# Mutating a minibinder against UPF0102 protein KC909_00505

A helix-borne phenylalanine is the landmark of this site on UPF0102 protein KC909_00505, from a Candidatus Dojkabacteria bacterium. Nearby runs a lysine-rich strand, which pairs with the strand of a 67-residue minibinder while binder helices lie alongside. All structures and binding changes here are computed, not measured.

Target sequence: MNSREKGYKAESFAQEYLEHKGYKILEKNYCIRGGEIDIIAEVEKEIVFVEVKSLANEDTISLEETVTEKKTKSLIRASKHWLKTQNFDNIDWRIDFIGLILDNGKIKKLKHLQNAIY

Starting binder: MKLDEFSITDEQMAEVERIARRLLAEYGLPESELPDLIQAGRIGVIVRGRNVTPADIEARIRRAIEQ

The predicted pose of the binder on its target:
């Protein structure tokens, strides 16, 4: 399974997790030039932009350590662009990370880091 | 910054496998389907976390079979 396939499957699991936690999924795989967001959701009147990562091992790289400064700027750019397209100028929003840790291709652990970029 | 995390325990993995094997037999499915049923059960556990019940696991696996 290549990393793109792994990412798509992981996004489906993350979506199911978010929905179970009461999030409303607004859009998936939002792309602009210079950025992309895996999942856009809403919970308790807050817009949540979600980056999903699959990790081969829990302890090889922390969820925070997988995100470069360039990726951070890219996520912020895409998030703000989406908000502008919705005319959401004064709404609360945040960026979350969801990491899915696999063992031999099978899901073992989920990490949800809320408000990971600010 | 707030971190929520959950790992499937060995006890939960054993329960997932027991339920998956029971459902495999109930639906008359070949052994080759077992990994997919186990993965469905693991998703059921991960989505619900500590409060997951055997019934939740069973329902999630049945949903996967019947789709």
């Amino acid at each position: 399974m290549n990393s793109r396939e792994k990412g798509y499957k992981a996004e489906s699991f993350a979506q199911e997790y978010l929905e179970h936690k009461g999030y409303k999924i607004l859009e998936k795989n939002y792309c602009i030039r210079g950025g992309e967001i895996d999942i856009i959701a809403e919970v308790e009147k807050e817009i949540v932009f979600v980056e999903v990562k699959s990790l081969a091992n829990e302890d090889t790289i922390s969820l925070e350590e997988t995100v470069t400064e360039k990726k951070t700027k890219s996520l912020i750019r895409a998030s703000k662009h989406w908000l502008k397209t919705q005319n959401f100028d004064n709404i609360d929003w945040r960026i979350d990370f969801i990491g899915l840790i696999l063992d031999n291709g099978k899901i073992k652990k989920l990490k949800h880091l809320q408000n990971a970029i600010y | 910054m707030k971190l929520d995390e959950f790992s499937i325990t060995d006890e939960q993995m054993a329960e997932v496998e027991r339920i998956a094997r029971r459902l495999l037999a109930e639906y008359g499915l070949p052994e080759s389907e077992l990994p997919d049923l186990i993965q469905a059960g693991r998703i059921g556990v991960i989505v619900r976390g500590r409060n997951v019940t055997p019934a939740d696991i069973e329902a999630r696996i049945r949903r996967a079979i019947e789709q």

Each round mutates the parent, meaning the best design so far. Mutated positions always belong to the binder.

## Round 1: positions 2 and 6

With K to R at position 2 and F to L at position 6, predicted binding is far weaker than the parent's. Both strand residues keep their backbone hydrogen bonds, to target Q114 and L110 respectively, and the leucine adds packing against target Y17. Binder I46 loses target K109, but the contacts hardly explain such a drop.

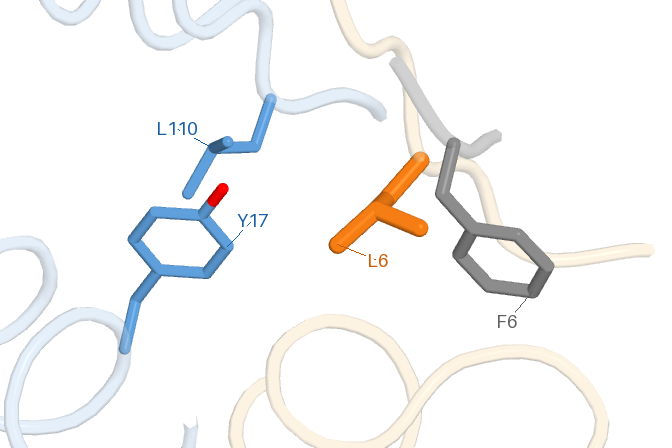
F to L at position 6 beside target Y17 and L110, with the old side chain gray, the new one orange and target residues blue. Dashes in these pictures mark polar contacts in a single prediction; some don't hold up in repeat predictions, and the text doesn't count them.

## Round 2: positions 6 and 42

For F to R at position 6 with R to F at position 42, the model predicts tighter binding. The arginine packs against target Y17 and L110, despite the like charge of target K21 nearby, and binder D4 gains bonds to Y17 and K21.

On the second helix, F42 gives up a hydrogen bond to the backbone of target I107 and lies against target K106 and K108. Removing a positive charge among lysines plausibly helps, though neither mutation is isolated. Both enter the parent.

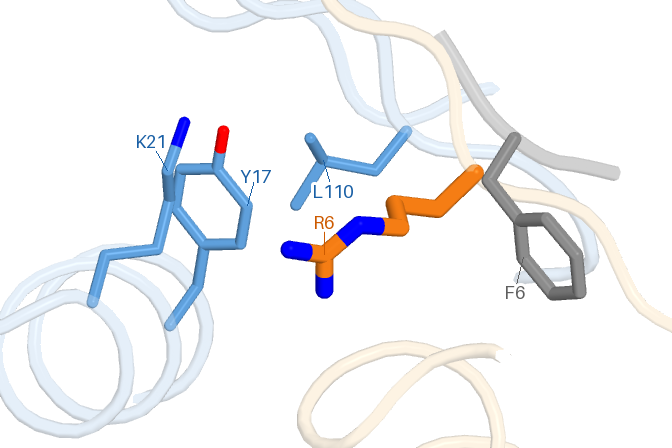
F to R at position 6, with target Y17, K21 and L110.

## Round 3: positions 6 and 48

The verdict on R to F at position 6 and R to Q at position 48 is much poorer predicted binding. The restored ring packs on target Y17, K21 and L110, but binder D4 loses its bonds to Y17 and K21. On the second helix, glutamine only grazes target H20, where arginine packed. Either loss could matter.

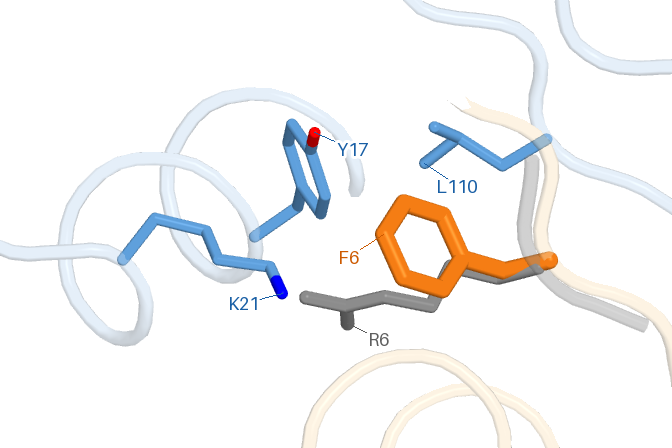
R to F at position 6, with target Y17, K21 and L110.

## Round 4: positions 5 and 48

Next to the parent, the variant with E to Q at position 5 and R to N at position 48 is predicted to bind far worse. Neutral glutamine still lies against target K111 but forfeits the salt bridge. The short asparagine scarcely reaches target H20, and binder R6 loses its packing too.

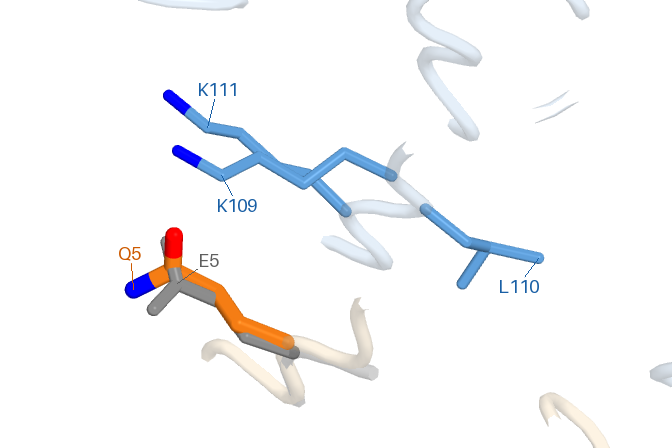
E to Q at position 5, with target K109, L110 and K111.

## Round 5: positions 6 and 43

With R to E at position 6 and I to V at position 43, modelled binding is looser. Glutamate turns the repulsion with target K21 into a salt bridge, yet packing on target Y17 and L110 disappears, along with binder D4's bonds to Y17 and K21. The valine keeps target F13 and adds target Y8. A new charge pair may simply displace an existing one.

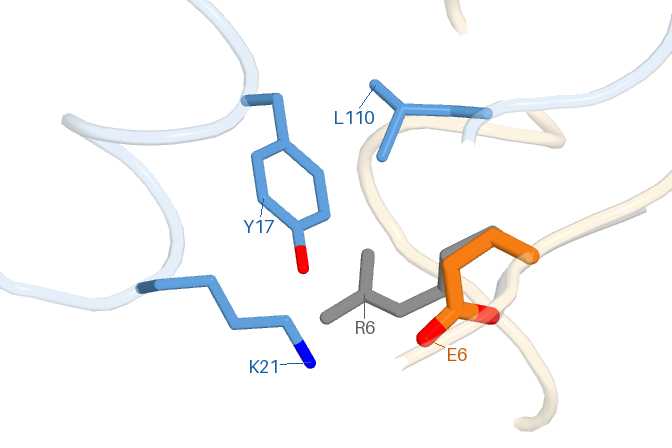
R to E at position 6, with target Y17, K21 and L110.

## Round 6: positions 38 and 42

I to T at position 38 and F to P at position 42 give much poorer predicted binding. The model cannot place this variant reliably, so its contacts are unknown. Both original residues packed on target K106, and proline, lacking a backbone NH, probably disrupts their helix.

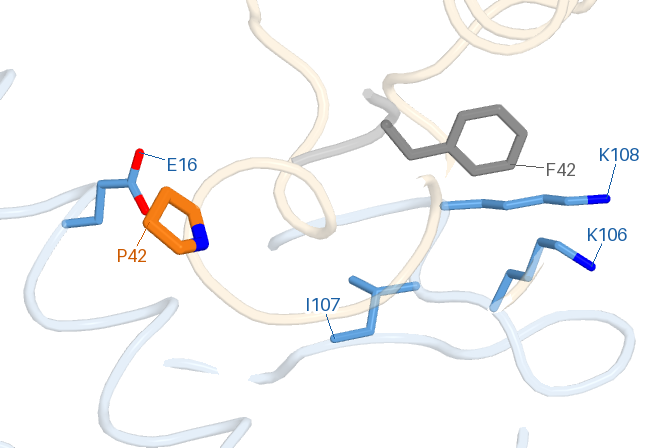
F to P at position 42, laid onto the parent's pose, with target E16, K106, I107 and K108.

## Round 7: positions 39 and 43

Against the parent, Q to V at position 39 with I to F at position 43 is predicted to bind far worse. Valine touches target Y8 but cannot replace the glutamine's hydrogen bond to the backbone of target I107. The phenylalanine packs on target F13 and E16, while neighboring binder helix residues lose target K106 and K108.

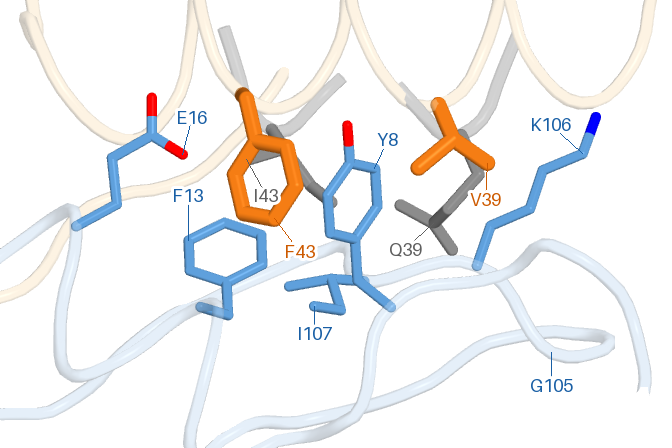
Q to V at position 39 and I to F at position 43, with target Y8, F13, E16, G105, K106 and I107.

## Round 8: positions 8 and 60

For I to F at position 8 with R to K at position 60, expected binding is much looser. The ring keeps the strand paired with target K108 and reaches target I107, but binder Q39 loses its hydrogen bond there, perhaps through crowding. On the third helix, lysine retains the salt bridge to target E16 without arginine's packing.

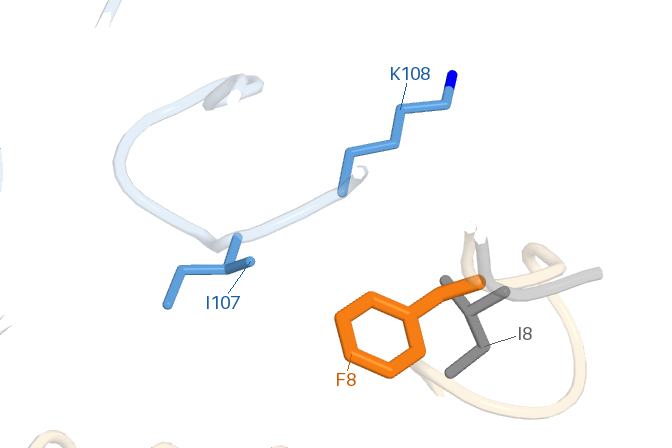
I to F at position 8, with target I107 and K108.

## Round 9: positions 4 and 5

The result of D to S at position 4 and E to N at position 5 is far poorer predicted binding. Serine keeps the backbone pairing with target H112 but loses the bonds to target Y17 and K21. Asparagine only brushes target L110 and K111, with no salt bridge. The strand thus sheds both acids facing target lysines.

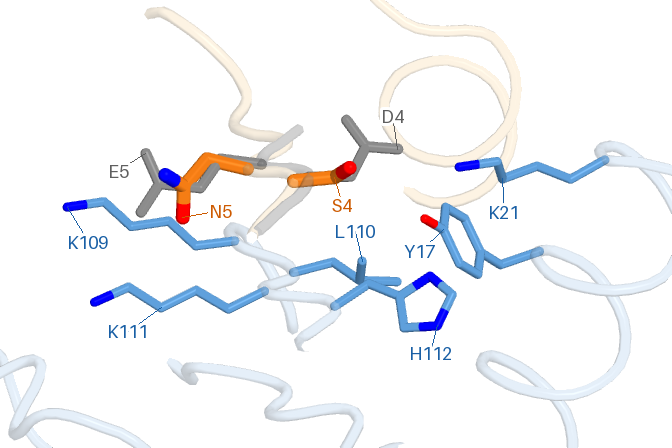
D to S at position 4 and E to N at position 5, with target Y17, K21 and K109 through H112.

## Round 10: positions 3 and 63

The variant with L to M at position 3 and R to K at position 63 is predicted to bind about as well as the parent, which stays. Methionine, similarly hydrophobic, covers target K111 and L113 as leucine did. The lysine drops the third helix's R63 salt bridge to target E16, suggesting that bridge is dispensable.

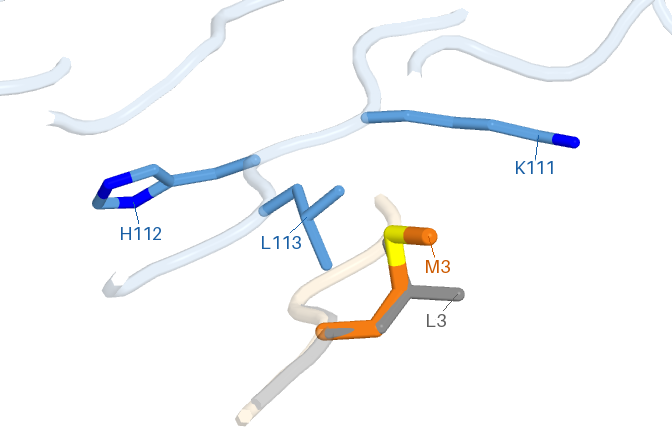
L to M at position 3, with target K111, H112 and L113.

## Round 11: positions 48 and 60

With R to Q at position 48 and R to N at position 60, modelled binding is far looser. Neither shorter, neutral side chain holds a lasting contact, so the packing on target H20 and this salt bridge to target E16 vanish. Binder Q39 also loses its hydrogen bond to target I107.

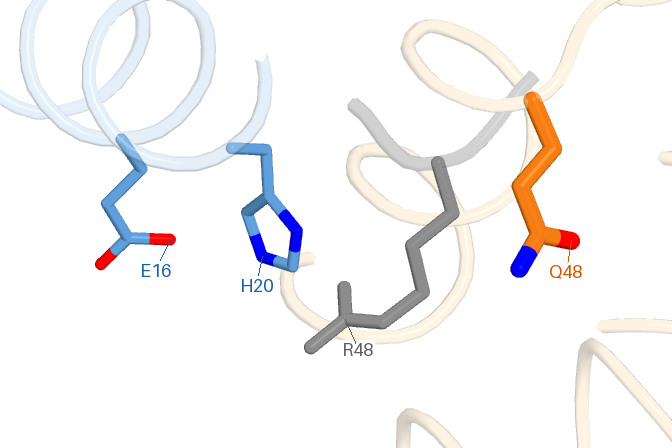
R to Q at position 48, with target E16 and H20.

## Round 12: positions 1 and 6

M to E at position 1 and R to H at position 6 yield much poorer predicted binding. The terminal glutamate still touches target L113, but puts a charge against a hydrophobic side chain. Histidine hydrogen-bonds to target Y17 while binder D4 loses that bond, and it no longer packs on target L110.

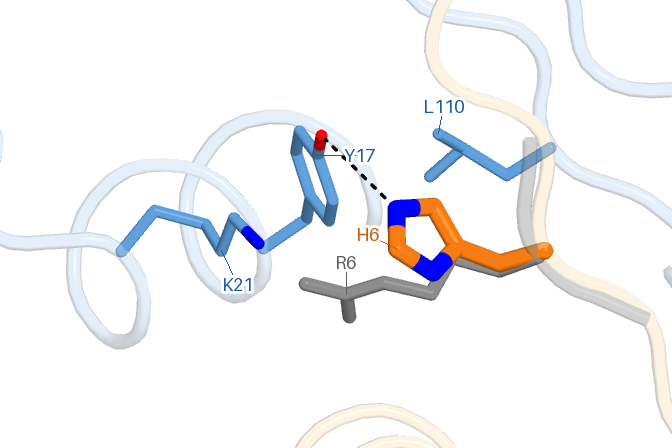
R to H at position 6, with target Y17, K21 and L110.

## Round 13: positions 8 and 13

Next to the parent, the variant with I to V at position 8 and M to E at position 13 is predicted to bind better. Valine preserves the backbone pairing and packing with target K108. On the first helix, glutamate replaces methionine's packing on that lysine with a salt bridge. The charge pair is the likelier cause, though it is not tested alone. Both mutations enter the parent.

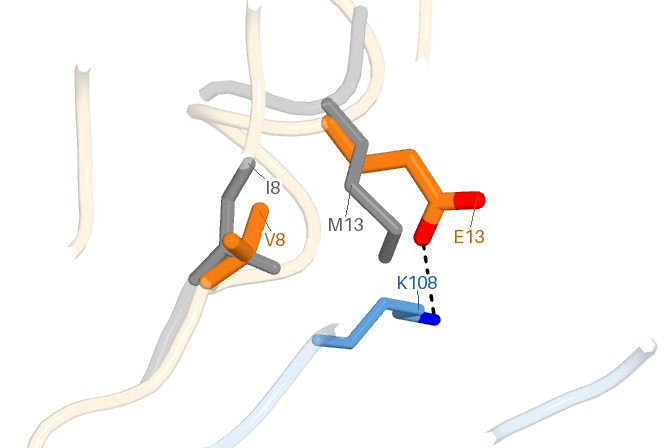
I to V at position 8 and M to E at position 13, with target K108.

## Round 14: positions 5 and 60

For E to K at position 5 with R to Q at position 60, the model predicts looser binding. Lysine still packs on target K111, but like charges replace the salt bridge. Glutamine manages only a hydrogen bond to target E16, and binder R63 loses its bridge there as well.

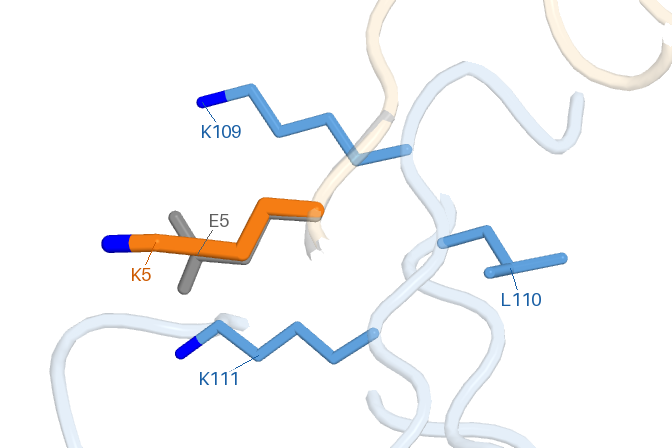
E to K at position 5, with target K109, L110 and K111.

## Round 15: positions 35 and 63

P to E at position 35 and R to Q at position 63 leave predicted binding essentially unaffected, and the parent stays. On the second helix, glutamate forms a salt bridge with target K106, which proline hardly reached. Glutamine lets go of target E16. Gain and loss may cancel, or both may be minor.

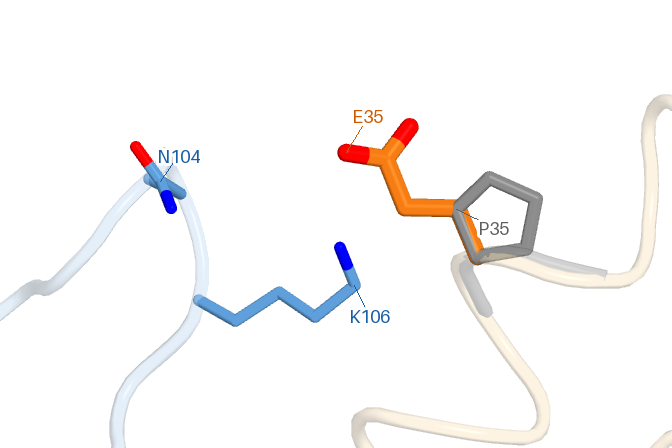
P to E at position 35, with target N104 and K106.

## Round 16: positions 4 and 43

With D to K at position 4 and I to F at position 43, predicted binding roughly matches the parent's, and neither is kept. Lysine loses target Y17 and K21 but stays paired with target H112. The phenylalanine packs on target F13 and I107, possibly compensating. Binder D4's side-chain bonds therefore look nonessential, and round 7's drop more likely involves position 39.

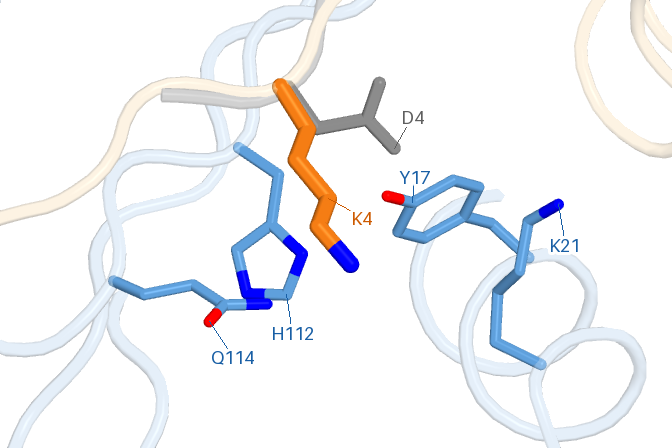
D to K at position 4, with target Y17, K21, H112 and Q114.

## Round 17: positions 13 and 39

For E to M at position 13 with Q to A at position 39, expected binding is much looser. Methionine trades the salt bridge with target K108 back for packing. Alanine is too short to keep the glutamine's contacts with target Y8, K106 and I107, including the hydrogen bond.

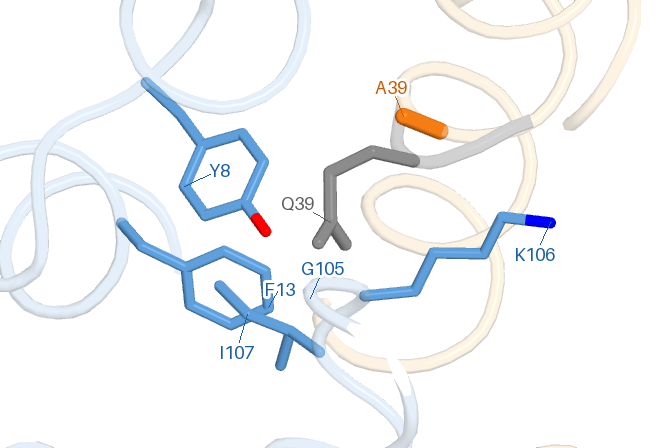
Q to A at position 39, with target Y8, F13, G105, K106 and I107.

## Round 18: positions 42 and 46

F to L at position 42 and I to L at position 46 leave predicted binding about level, so the parent stands. L42 still covers target K106 and K108, suggesting no ring is required. Binder L46 keeps target F13, K108 and K109, exchanging L110 for I107.

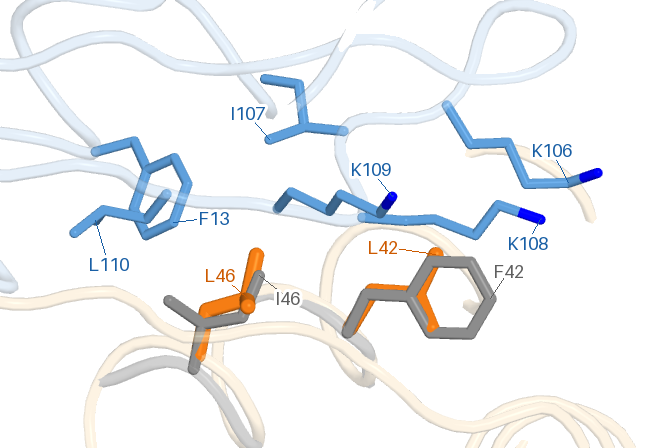
F to L at position 42 and I to L at position 46, with target F13 and K106 through L110.

## Round 19: positions 3 and 46

Against the parent, L to A at position 3 with I to S at position 46 is predicted to bind far worse, and no dependable pose emerges. The leucine covered target L113, while the isoleucine packed between target F13 and the strand. Smaller side chains probably leave these hydrophobic surfaces unfilled.

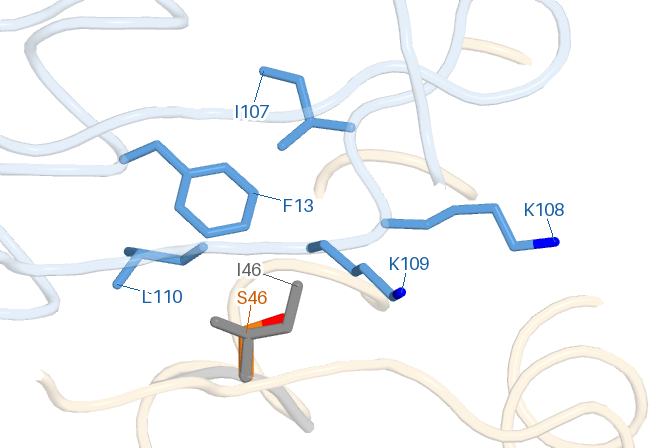
I to S at position 46, with target F13 and I107 through L110.

## The final design

The best design is the round 13 variant, which has a confidently modelled interface and is predicted to bind far better than the start. It carries F to R at position 6, I to V at position 8, M to E at position 13 and R to F at position 42.

Final binder: MKLDERSVTDEQEAEVERIARRLLAEYGLPESELPDLIQAGFIGVIVRGRNVTPADIEARIRRAIEQ

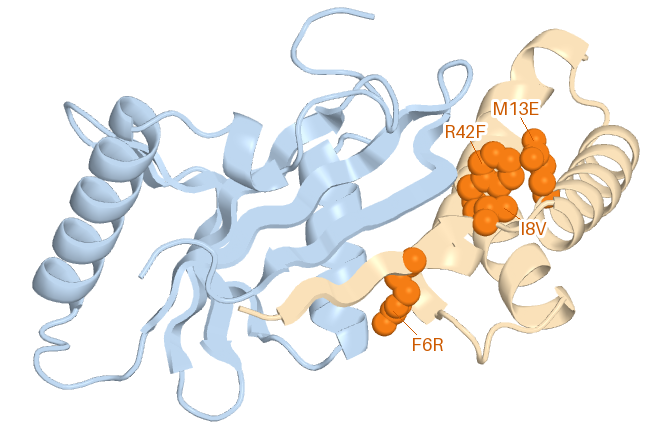
The final complex, target pale blue and binder pale orange, with side chains that differ from the start as orange spheres.

## What the target wants

The predictions favor a binder strand whose positions 2, 4, 6 and 8 pair with the backbone of target Q114, H112, L110 and K108. They favor acids at binder positions 5 and 13, facing target K111 and K108, and sizeable hydrophobic side chains at 3, 42 and 46, covering target L113, the lysine stems and F13.

Glutamine is favored at binder position 39, bonding to target I107's backbone. Arginine fares best at 6, 48 and 60, against target Y17, H20 and E16 respectively. Binder positions 4 and 63 look more forgiving.

Because mutations come in pairs, these preferences are inferences. The predictions argue against proline at binder position 42, a bulky ring at 8, small side chains at 3 and 46, and losing the acid at 5 or the glutamine at 39.